Design review of a minibinder against integration host factor

The target is integration host factor: MRKPELAAVIADKADLTKEKANQVLNAILDSITGALDKDTVTLVGFGTFEKRHRGARTGKNPQTGEPVKIKASNTVAFKPGKNLRDEVNEAKKAAKPAKKGK

The starting binder is: SMPLTREMLILMLYIDLMIIEMMKKVPEVRKAGEVLEKKAEKILKKAERKKVSKKELAMLNIEAGELMAEILELYMEYKEVMKEKAAASGGKHH

Predicted complex (target, then binder):
């Protein structure tokens, strides 16, 4: 299924305009990012999302390697859940990390 | 407590693509959105293969979670840009 087909199917089934669908997506994302401001967000069986605030600091320009000032920013990290980690690590015991290199 | 099934992973990636398409309408984040779109499409292509092993599915779940974190991060930037654009429009009418 191509992505335009799926979007059209979702819009038709929910009887939504594209604008209303975007409003729903914004509301969901606002809810998730708002929760991340207060605590981690955990999806059982999948993993945990954590918002990290990075204060203003000096970093490296990735193109030149030169020091640059970096504005304060927010990042989001994903920590895989135990079930995912166990599945990947179980197979790794029998083989070199080649599976990780895919 | 199970990883996402192959079908649920595919659905999540299509939803991710819808979110990215929404954000790409804003020029300031369009390039970052295109990078995430390509990541989503690569994961989706792997997930849509005829056979996906249990280990491969778990690795794709991890990649999808990492992608979702990048999407949430871009969404926060997208919101800041939209806030700035609203302020600029308001400044035009005083």
């Amino acid at each position: 299924m191509r992505k335009p087909e799926l979007a059209a199917v979702i819009a038709d089934k929910a009887d939504l305009t594209k604008e209303k669908a975007n409003q729903v997506l914004n509301a969901i994302l606002d809810s998730i990012t708002g929760a991340l401001d207060k605590d981690t967000v955990t999806l059982v069986g999948f993993g945990t999302f954590e918002k990290r605030h990075r204060g203003a600091r000096t970093g490296k320009n990735p193109q030149t390697g030169e020091p640059v000032k970096i504005k304060a920013s927010n990042t989001v990290a994903f920590k895989p859940g135990k079930n995912l980690r166990d599945e990947v690590n179980e197979a790794k015991k029998a083989a070199k990390p080649a599976k990780k290199g895919k | 407590s199970m990883p996402l099934t192959r079908e649920m992973l595919i659905l999540m990636l299509y939803i991710d693509l819808m979110i990215i398409e929404m954000m790409k309408k804003v020029p300031e984040v369009r390039k970052a959105g295109e990078v995430l779109e390509k990541k989503a499409e690569k994961i989706l292509k792997k997930a849509e293969r005829k056979k996906v092993s249990k280990k491969e599915l778990a690795m794709l779940n991890i990649e999808a979670g990492e992608l979702m974190a990048e999407i949430l991060e871009l969404y926060m930037e997208y919101k800041e840009v939209m806030k700035e654009k609203a302020a600029a429009s308001g400044g035009k009418h005083h």

All structures and binding effects described here are computed predictions, not measurements.

The first candidate changes binder Met18 to Phe and Lys55 to Ile. Met18 rests against target Ala7, Ile10 and Leu25, and Lys55 against target Ala91. These edits leave the binder's predicted hold looser, so the starting sequence remains the working design. Phe18 trades target Ile10 for Leu6, while Ile55 keeps the same partner. A rigid ring may fit less well than flexible methionine, though either edit could be responsible.

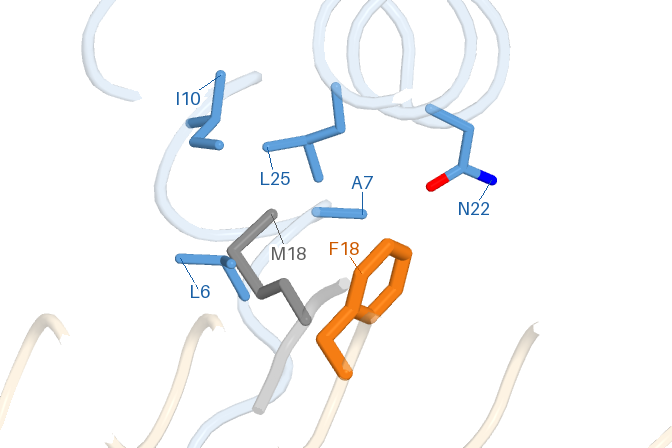
Binder Met18 to Phe, with the old side chain gray, the new one orange, and target residues including Leu6, Ala7, Ile10 and Leu25 blue. These views use one predicted model apiece and draw its polar contacts as dashes; the text goes by what most predictions agree on, which may be fewer bonds.

The second candidate changes binder Lys25 to Glu and Met68 to Phe. Lys25 grazes target Asn22, and Met68 lies against target Phe49. Introducing the pair is predicted to raise binding, and this becomes the working design. Glu25 forms a salt bridge with target Lys18, and Phe68 reaches target Ile32 as well as Phe49. Both charge pairing and fuller hydrophobic packing plausibly help.

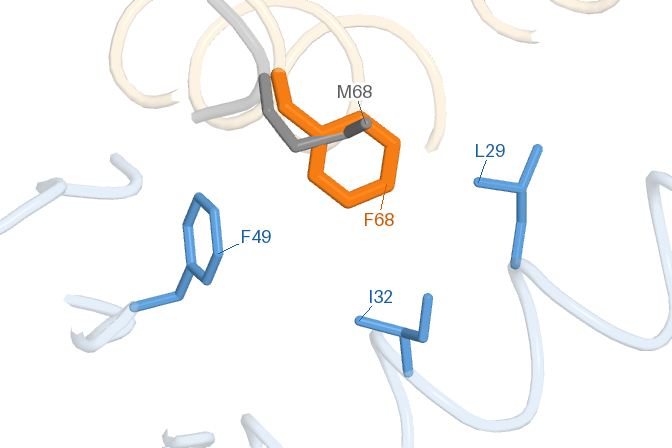
Binder Met68 to Phe, beside target Leu29, Ile32 and Phe49.

Next come binder Pro3 to Gln, Ile10 to Trp, Tyr75 to Met and Met76 to Trp. Pro3 touches target Leu84, Ile10 has no stable partner, and Met76 meets target Thr33, Lys51 and Asn74. Tyr75 hydrogen-bonds to target Asn26 and Asp30 and lies against Leu29. If these edits are applied, binding is expected to go down, so they are dropped. The binder shifts: Gln3 loses contact, Trp10 finds target Lys13, and Met75 and Trp76 settle around target Leu36. The extensive new contacts of Trp76 may not repay the loss of the tyrosine's hydrogen bonds.

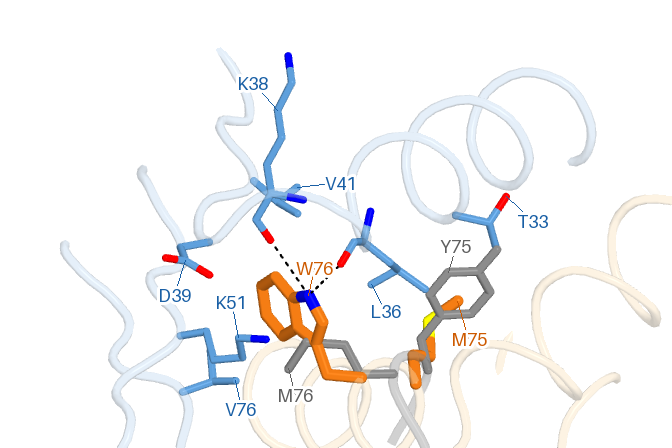
Binder Met76 to Trp and Tyr75 to Met near target Thr33, Leu36 and Lys51, with the old binder overlaid on the new pose.

The fourth candidate changes binder Met12 to His and Val35 to Lys. Met12 touches target Phe46, while Val35 makes no lasting target contact. With these edits, modelled binding weakens, and the working design stands. His12 still meets target Phe46 and Lys35 finds no partner, so the contacts do not explain the loss.

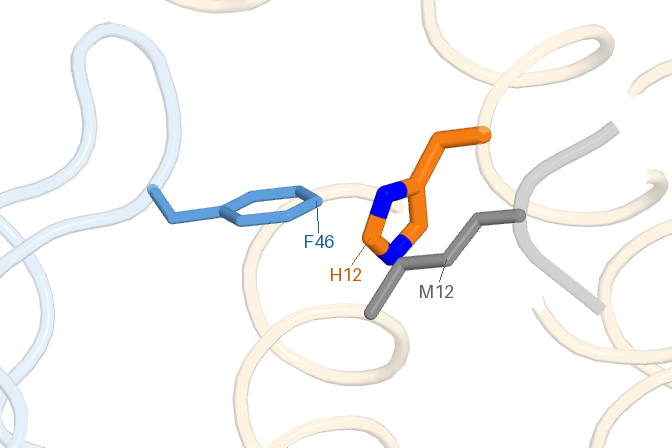
Binder Met12 to His, beside target Phe46.

The fifth candidate combines binder Tyr14 to Phe, Ile19 to Leu, Ile62 to Val and Tyr75 to Thr. Tyr14 touches target Lys3, Ile19 target Leu25 and Leu29, and Ile62 target Pro80 and Leu84; Tyr75 bonds to target Asn26 and Asp30. Predicted affinity goes down sharply, and the edits are discarded. Phe14 moves to target Lys13, Leu19 loses target Leu25, Val62 loses target Pro80, and Thr75 only brushes target Thr33. The salt bridge from binder Glu25 also disappears. Threonine is probably too short to replace tyrosine, and thinner packing may add to the cost.

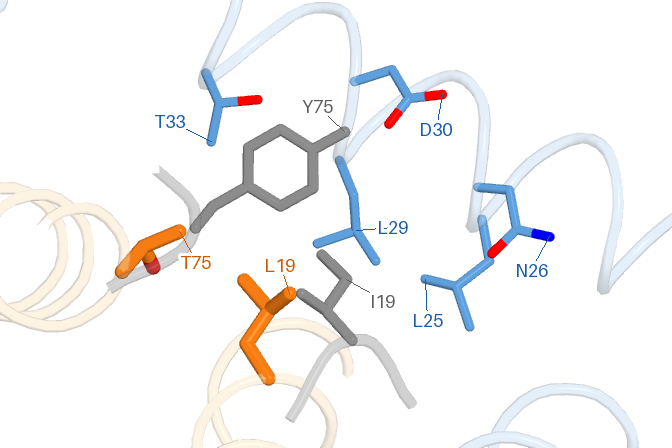
Binder Tyr75 to Thr and Ile19 to Leu, with target Leu25, Asn26, Leu29, Asp30 and Thr33.

The sixth candidate carries binder Leu11 to Tyr, Met12 to Leu, Ala69 to Arg and Tyr78 to Met. Leu11 touches target Ile10, Met12 target Phe46, and Ala69 target Phe49 and Val76; Tyr78 skims target Asn26. This sequence is predicted to bind more loosely and is not kept. Arg69 gains contacts, including a hydrogen bond to the backbone of target Val76, but Tyr11 disengages, and binder Leu12 and Asn61 leave target Phe46 less covered. Those losses may outweigh what arginine adds.

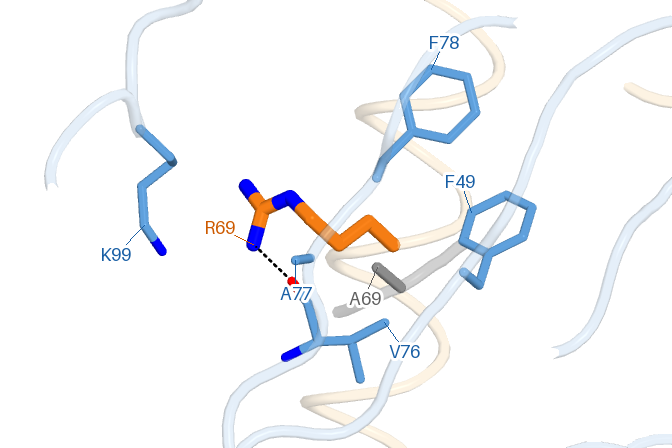
Binder Ala69 to Arg, with target Phe49, Val76, Ala77 and Phe78.

The next edits are binder Glu48 to Lys, Lys55 to Gln, Ala69 to Leu and Tyr78 to Gln. Glu48 forms a salt bridge with target Lys3, and Ala69 sits on target Phe49 and Val76. Lys55 here grazes target Glu87 and Val88, and Tyr78 target Asn26. The edits leave the predicted hold far looser and are set aside. The binder cannot be placed reliably, so its new contacts are unknown. Repulsion between Lys48 and target Lys3, or crowding by Leu69, could contribute.

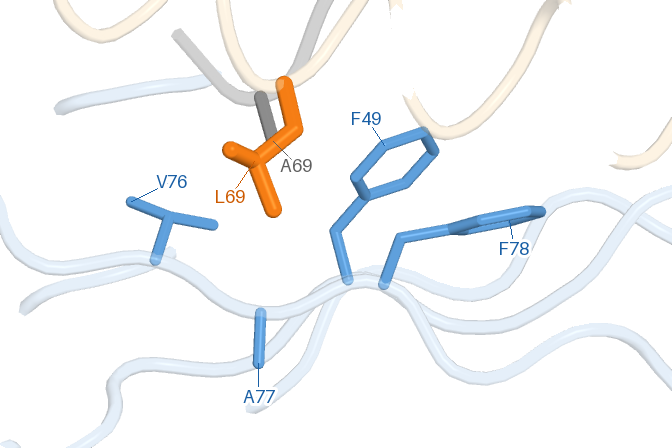
Binder Ala69 to Leu, with target Phe49, Val76, Ala77 and Phe78.

The eighth candidate changes binder Leu11 to Ala, Met12 to His, Arg49 to Lys and Asn61 to Gly. Leu11 touches target Ile10, Met12 target Phe46, and Asn61 target Phe46 and Leu84; Arg49 has no regular partner. Introducing these edits is predicted to raise binding, and all four enter the working design. Ala11 and Lys49 make no stable contact, His12 stays on target Phe46, and Gly61 touches only lightly. Meanwhile binder Leu4 gains target Gly45 and Leu84, and binder Leu9 gains target Phe46. Removing the polar asparagine may let these leucines close over the hydrophobic patch. His12 has now appeared in both a loss and a gain, so its own effect is unclear.

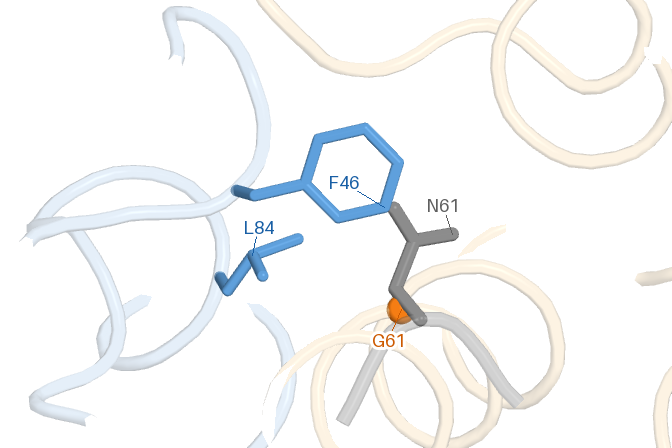
Binder Asn61 to Gly, beside target Phe46 and Leu84.

The ninth candidate brings binder Ile19 to Arg, Lys54 to Arg, Ala58 to Gly and Tyr75 to Asp. Ile19 and Tyr75 engage the target helix from Leu25 to Asp30, Lys54 touches target Glu87, and Ala58 target Leu84 and Glu87. If these edits are applied, binding is expected to fall steeply, so none is kept. The binder shifts, and each new residue makes only glancing contact. Charge probably suits the target's leucines poorly, and Asp75 may be repelled by target Asp30.

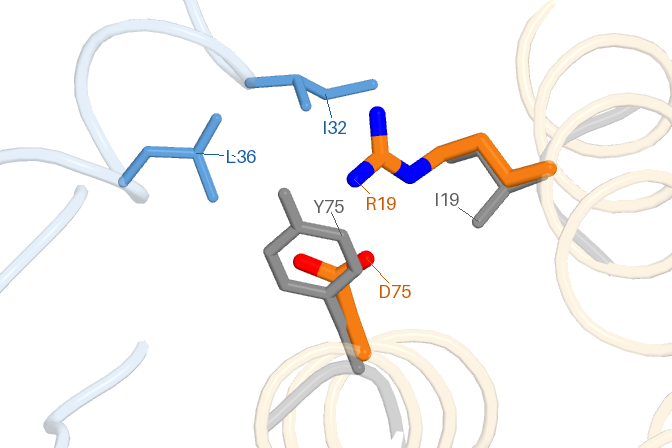
Binder Tyr75 to Asp and Ile19 to Arg near target Ile32 and Leu36, with the old binder overlaid on the new pose.

The tenth candidate pairs binder Ile19 to Lys with Phe68 to Tyr. Ile19 lies on target Leu25 and Leu29, and Phe68 among target Ile32, Leu43 and Phe49. With this pair, computed binding weakens greatly, and the working design is unchanged. No dependable bound arrangement emerges. Both edits put polar groups at hydrophobic sites, where shedding water without finding a bonding partner is likely to be costly.

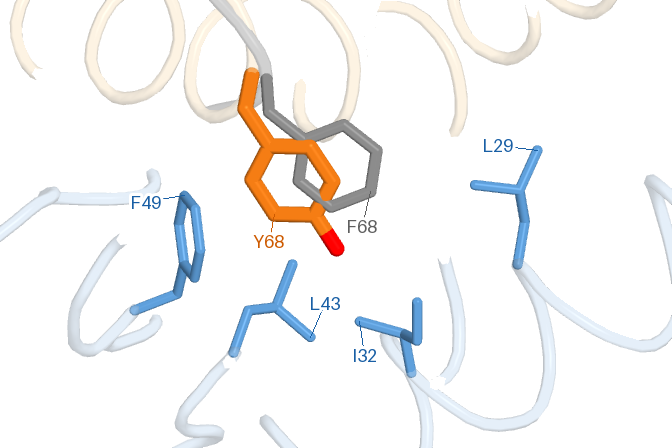
Binder Phe68 to Tyr near target Leu29, Ile32, Leu43 and Phe49, with the variant overlaid on the earlier pose.

Next are binder Lys46 to Trp and Gly65 to Val. Lys46 has no lasting target contact, and Gly65 lightly meets target Phe46, Phe49 and Phe78. Predicted affinity for this variant goes down, and it is dropped. Trp46 remains unengaged. Val65 presses against those target rings, but binder Leu4 and Leu9 lose target Phe46. Filling the apparent gap may displace packing that matters more.

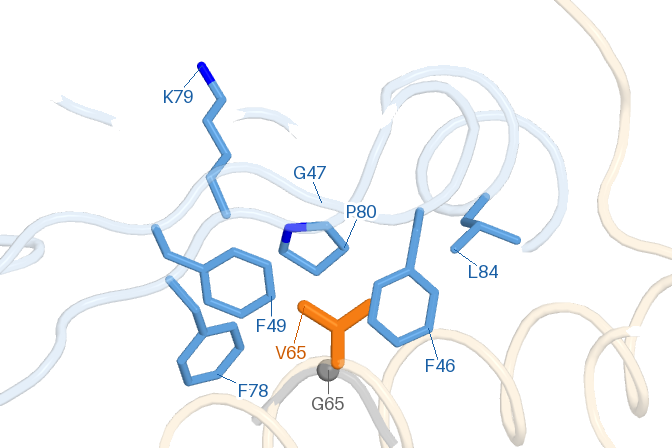
Binder Gly65 to Val, among target Phe46, Gly47, Phe49, Phe78 and Pro80.

The twelfth candidate changes binder Ile15 to Ala, Gly61 to Ile, Gly65 to Phe and Phe68 to Ala. Ile15 skims target Leu25, both glycines skim the patch around target Phe46, and Phe68 contacts target Ile32, Leu43 and Phe49. This sequence is predicted to bind far more loosely and is discarded. Ile61 and Phe65 pack onto target Phe46, while binder Leu9 and His12 lose it. Ala15 loses contact, and Ala68 retains only target Phe49. The edits seem to add bulk where space is tight and remove it where it was useful.

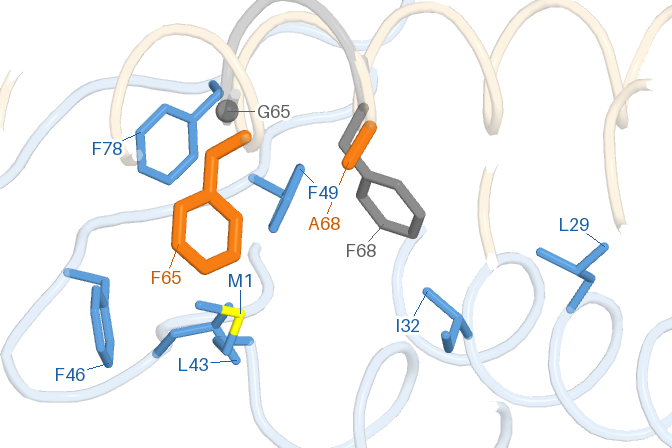
Binder Gly65 to Phe and Phe68 to Ala, with target Ile32, Leu43, Phe46, Phe49 and Phe78.

The thirteenth candidate combines binder Gly65 to Ile, Glu66 to Ala, Tyr75 to Met and Tyr78 to Phe. Tyr75 bonds to target Asn26 and Asp30. The others touch lightly: Gly65 on the target's phenylalanines, Glu66 on target Phe78, and Tyr78 on target Asn26. The edits leave the modelled hold much looser and are not carried forward. The binder's placement is too uncertain to read contacts from, but crowding at position 65 and lost hydrogen bonds at 75 would fit earlier candidates.

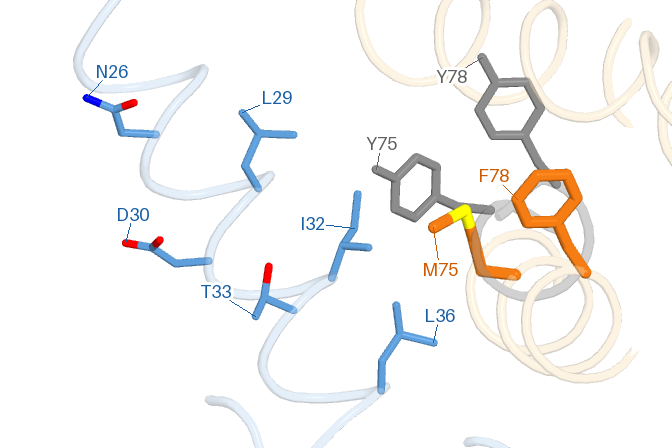
Binder Tyr75 to Met and Tyr78 to Phe, with target Asn26, Leu29, Asp30 and Thr33.

The fourteenth candidate changes binder Ile15 to Val and Met22 to Glu. Ile15 grazes target Leu25, and Met22 lies along target Asn22 and Asn26. Introducing these edits is predicted to lower binding, so the working design stays. Val15 packs against target Leu25 and Glu22 hydrogen-bonds to target Asn26, but binder Glu25 loses its salt bridge. The new bond may be worth less than that bridge and the methionine's packing.

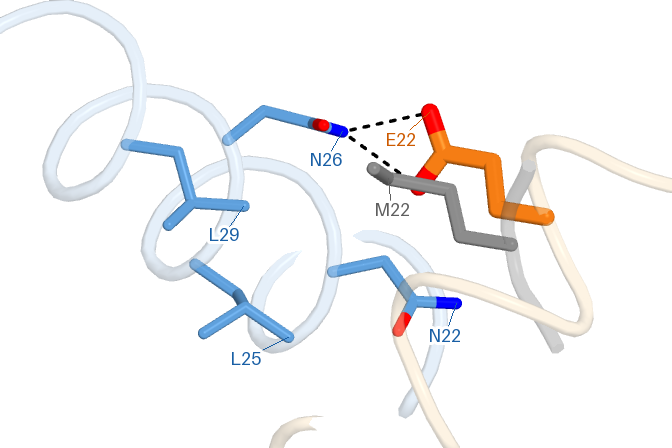
Binder Met22 to Glu, beside target Asn22, Leu25, Asn26 and Leu29.

The fifteenth candidate carries binder Ser1 to Gly, Glu25 to Gln, Ile62 to Arg and Tyr78 to Leu. Ser1 hydrogen-bonds to target Asn83, Glu25 pairs with target Lys18, Ile62 rests on target Pro80 and Leu84, and Tyr78 brushes target Asn26. If these edits are applied, binding is expected to go down, and they are left out. Gly1 bonds to target Asn83 through backbone, Arg62 keeps the isoleucine's partners, and Leu78 has none. Neutral Gln25 gives up the salt bridge, a plausible cost alongside placing arginine's charge on a hydrophobic surface.

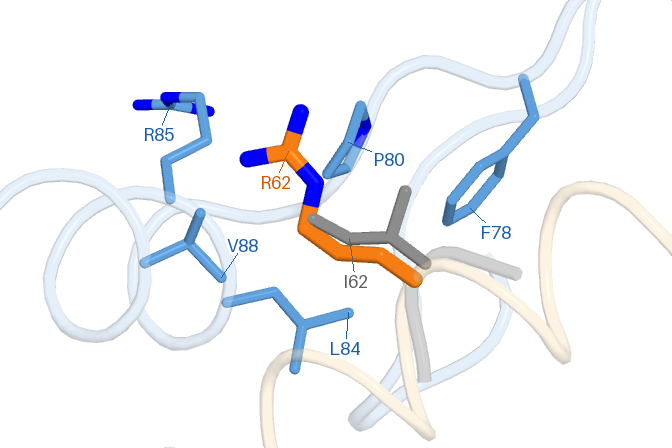
Binder Ile62 to Arg, with target Phe78, Pro80, Leu84, Arg85 and Val88.

The sixteenth candidate changes binder Lys55 to Arg, Leu72 to Ile, Glu73 to Met and Tyr75 to Ile. Lys55 touches target Ala91, and Leu72 target Ile32 and Val76. Glu73 hydrogen-bonds to the backbone of target Val76, and Tyr75 to target Asn26 and Asp30. With these edits, predicted binding weakens greatly, and they are rejected. Arg55 gains a salt bridge to target Glu90 and Ile72 packs more widely, but Met73 and Ile75 lose their predecessors' hydrogen bonds. The added contacts apparently cannot replace those polar anchors.

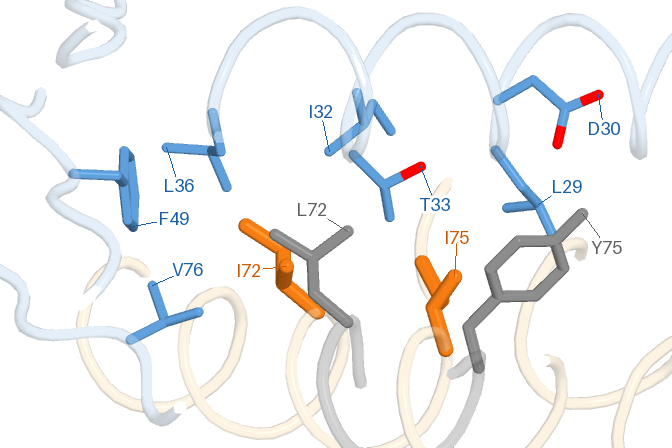
Binder Leu72 to Ile and Tyr75 to Ile, with target Leu29, Asp30, Ile32, Leu36, Phe49 and Val76.

The best design overall is the eighth candidate, predicted to bind far better than the start and modelled with a confident interface. It carries binder Leu11 to Ala, Met12 to His, Lys25 to Glu, Arg49 to Lys, Asn61 to Gly and Met68 to Phe.

Its sequence is: SMPLTREMLIAHLYIDLMIIEMMKEVPEVRKAGEVLEKKAEKILKKAEKKKVSKKELAMLGIEAGELFAEILELYMEYKEVMKEKAAASGGKHH

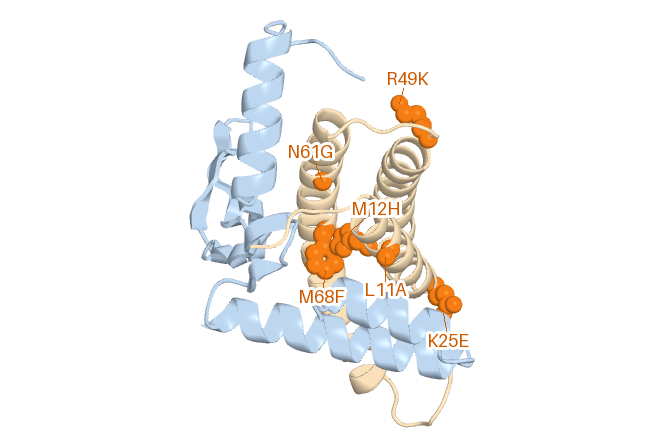
The whole final complex, with the target pale blue, the binder pale orange, and side chains that differ from the start as orange spheres.

Every candidate combines edits, so preferences at single positions are inferences. The predictions favor a hydrophobic center, with binder Ile19 on target Leu25 and Leu29, Phe68 on target Ile32, Leu43 and Phe49, Leu72 on target Ile32 and Val76, and Ile62 on target Pro80 and Leu84. They also favor small residues facing the target's phenylalanines: alanine at binder position 69, and glycines at 61 and 65, which appear to leave room for binder Leu4, Leu9 and His12 around target Phe46.

Around that center, the predictions favor specific partners: binder Tyr75 bonded to target Asn26 and Asp30, Glu25 paired with target Lys18, Glu73 bonded to the backbone of target Val76, and Met22 lying along target Asn22 and Asn26. Binder Lys79, never edited, also pairs with target Asp30. They disfavor replacing Tyr75, putting charged or polar groups at binder positions 19, 62 and 68, and adding bulk at 61, 65 or 69, even when the larger side chain makes more contacts of its own.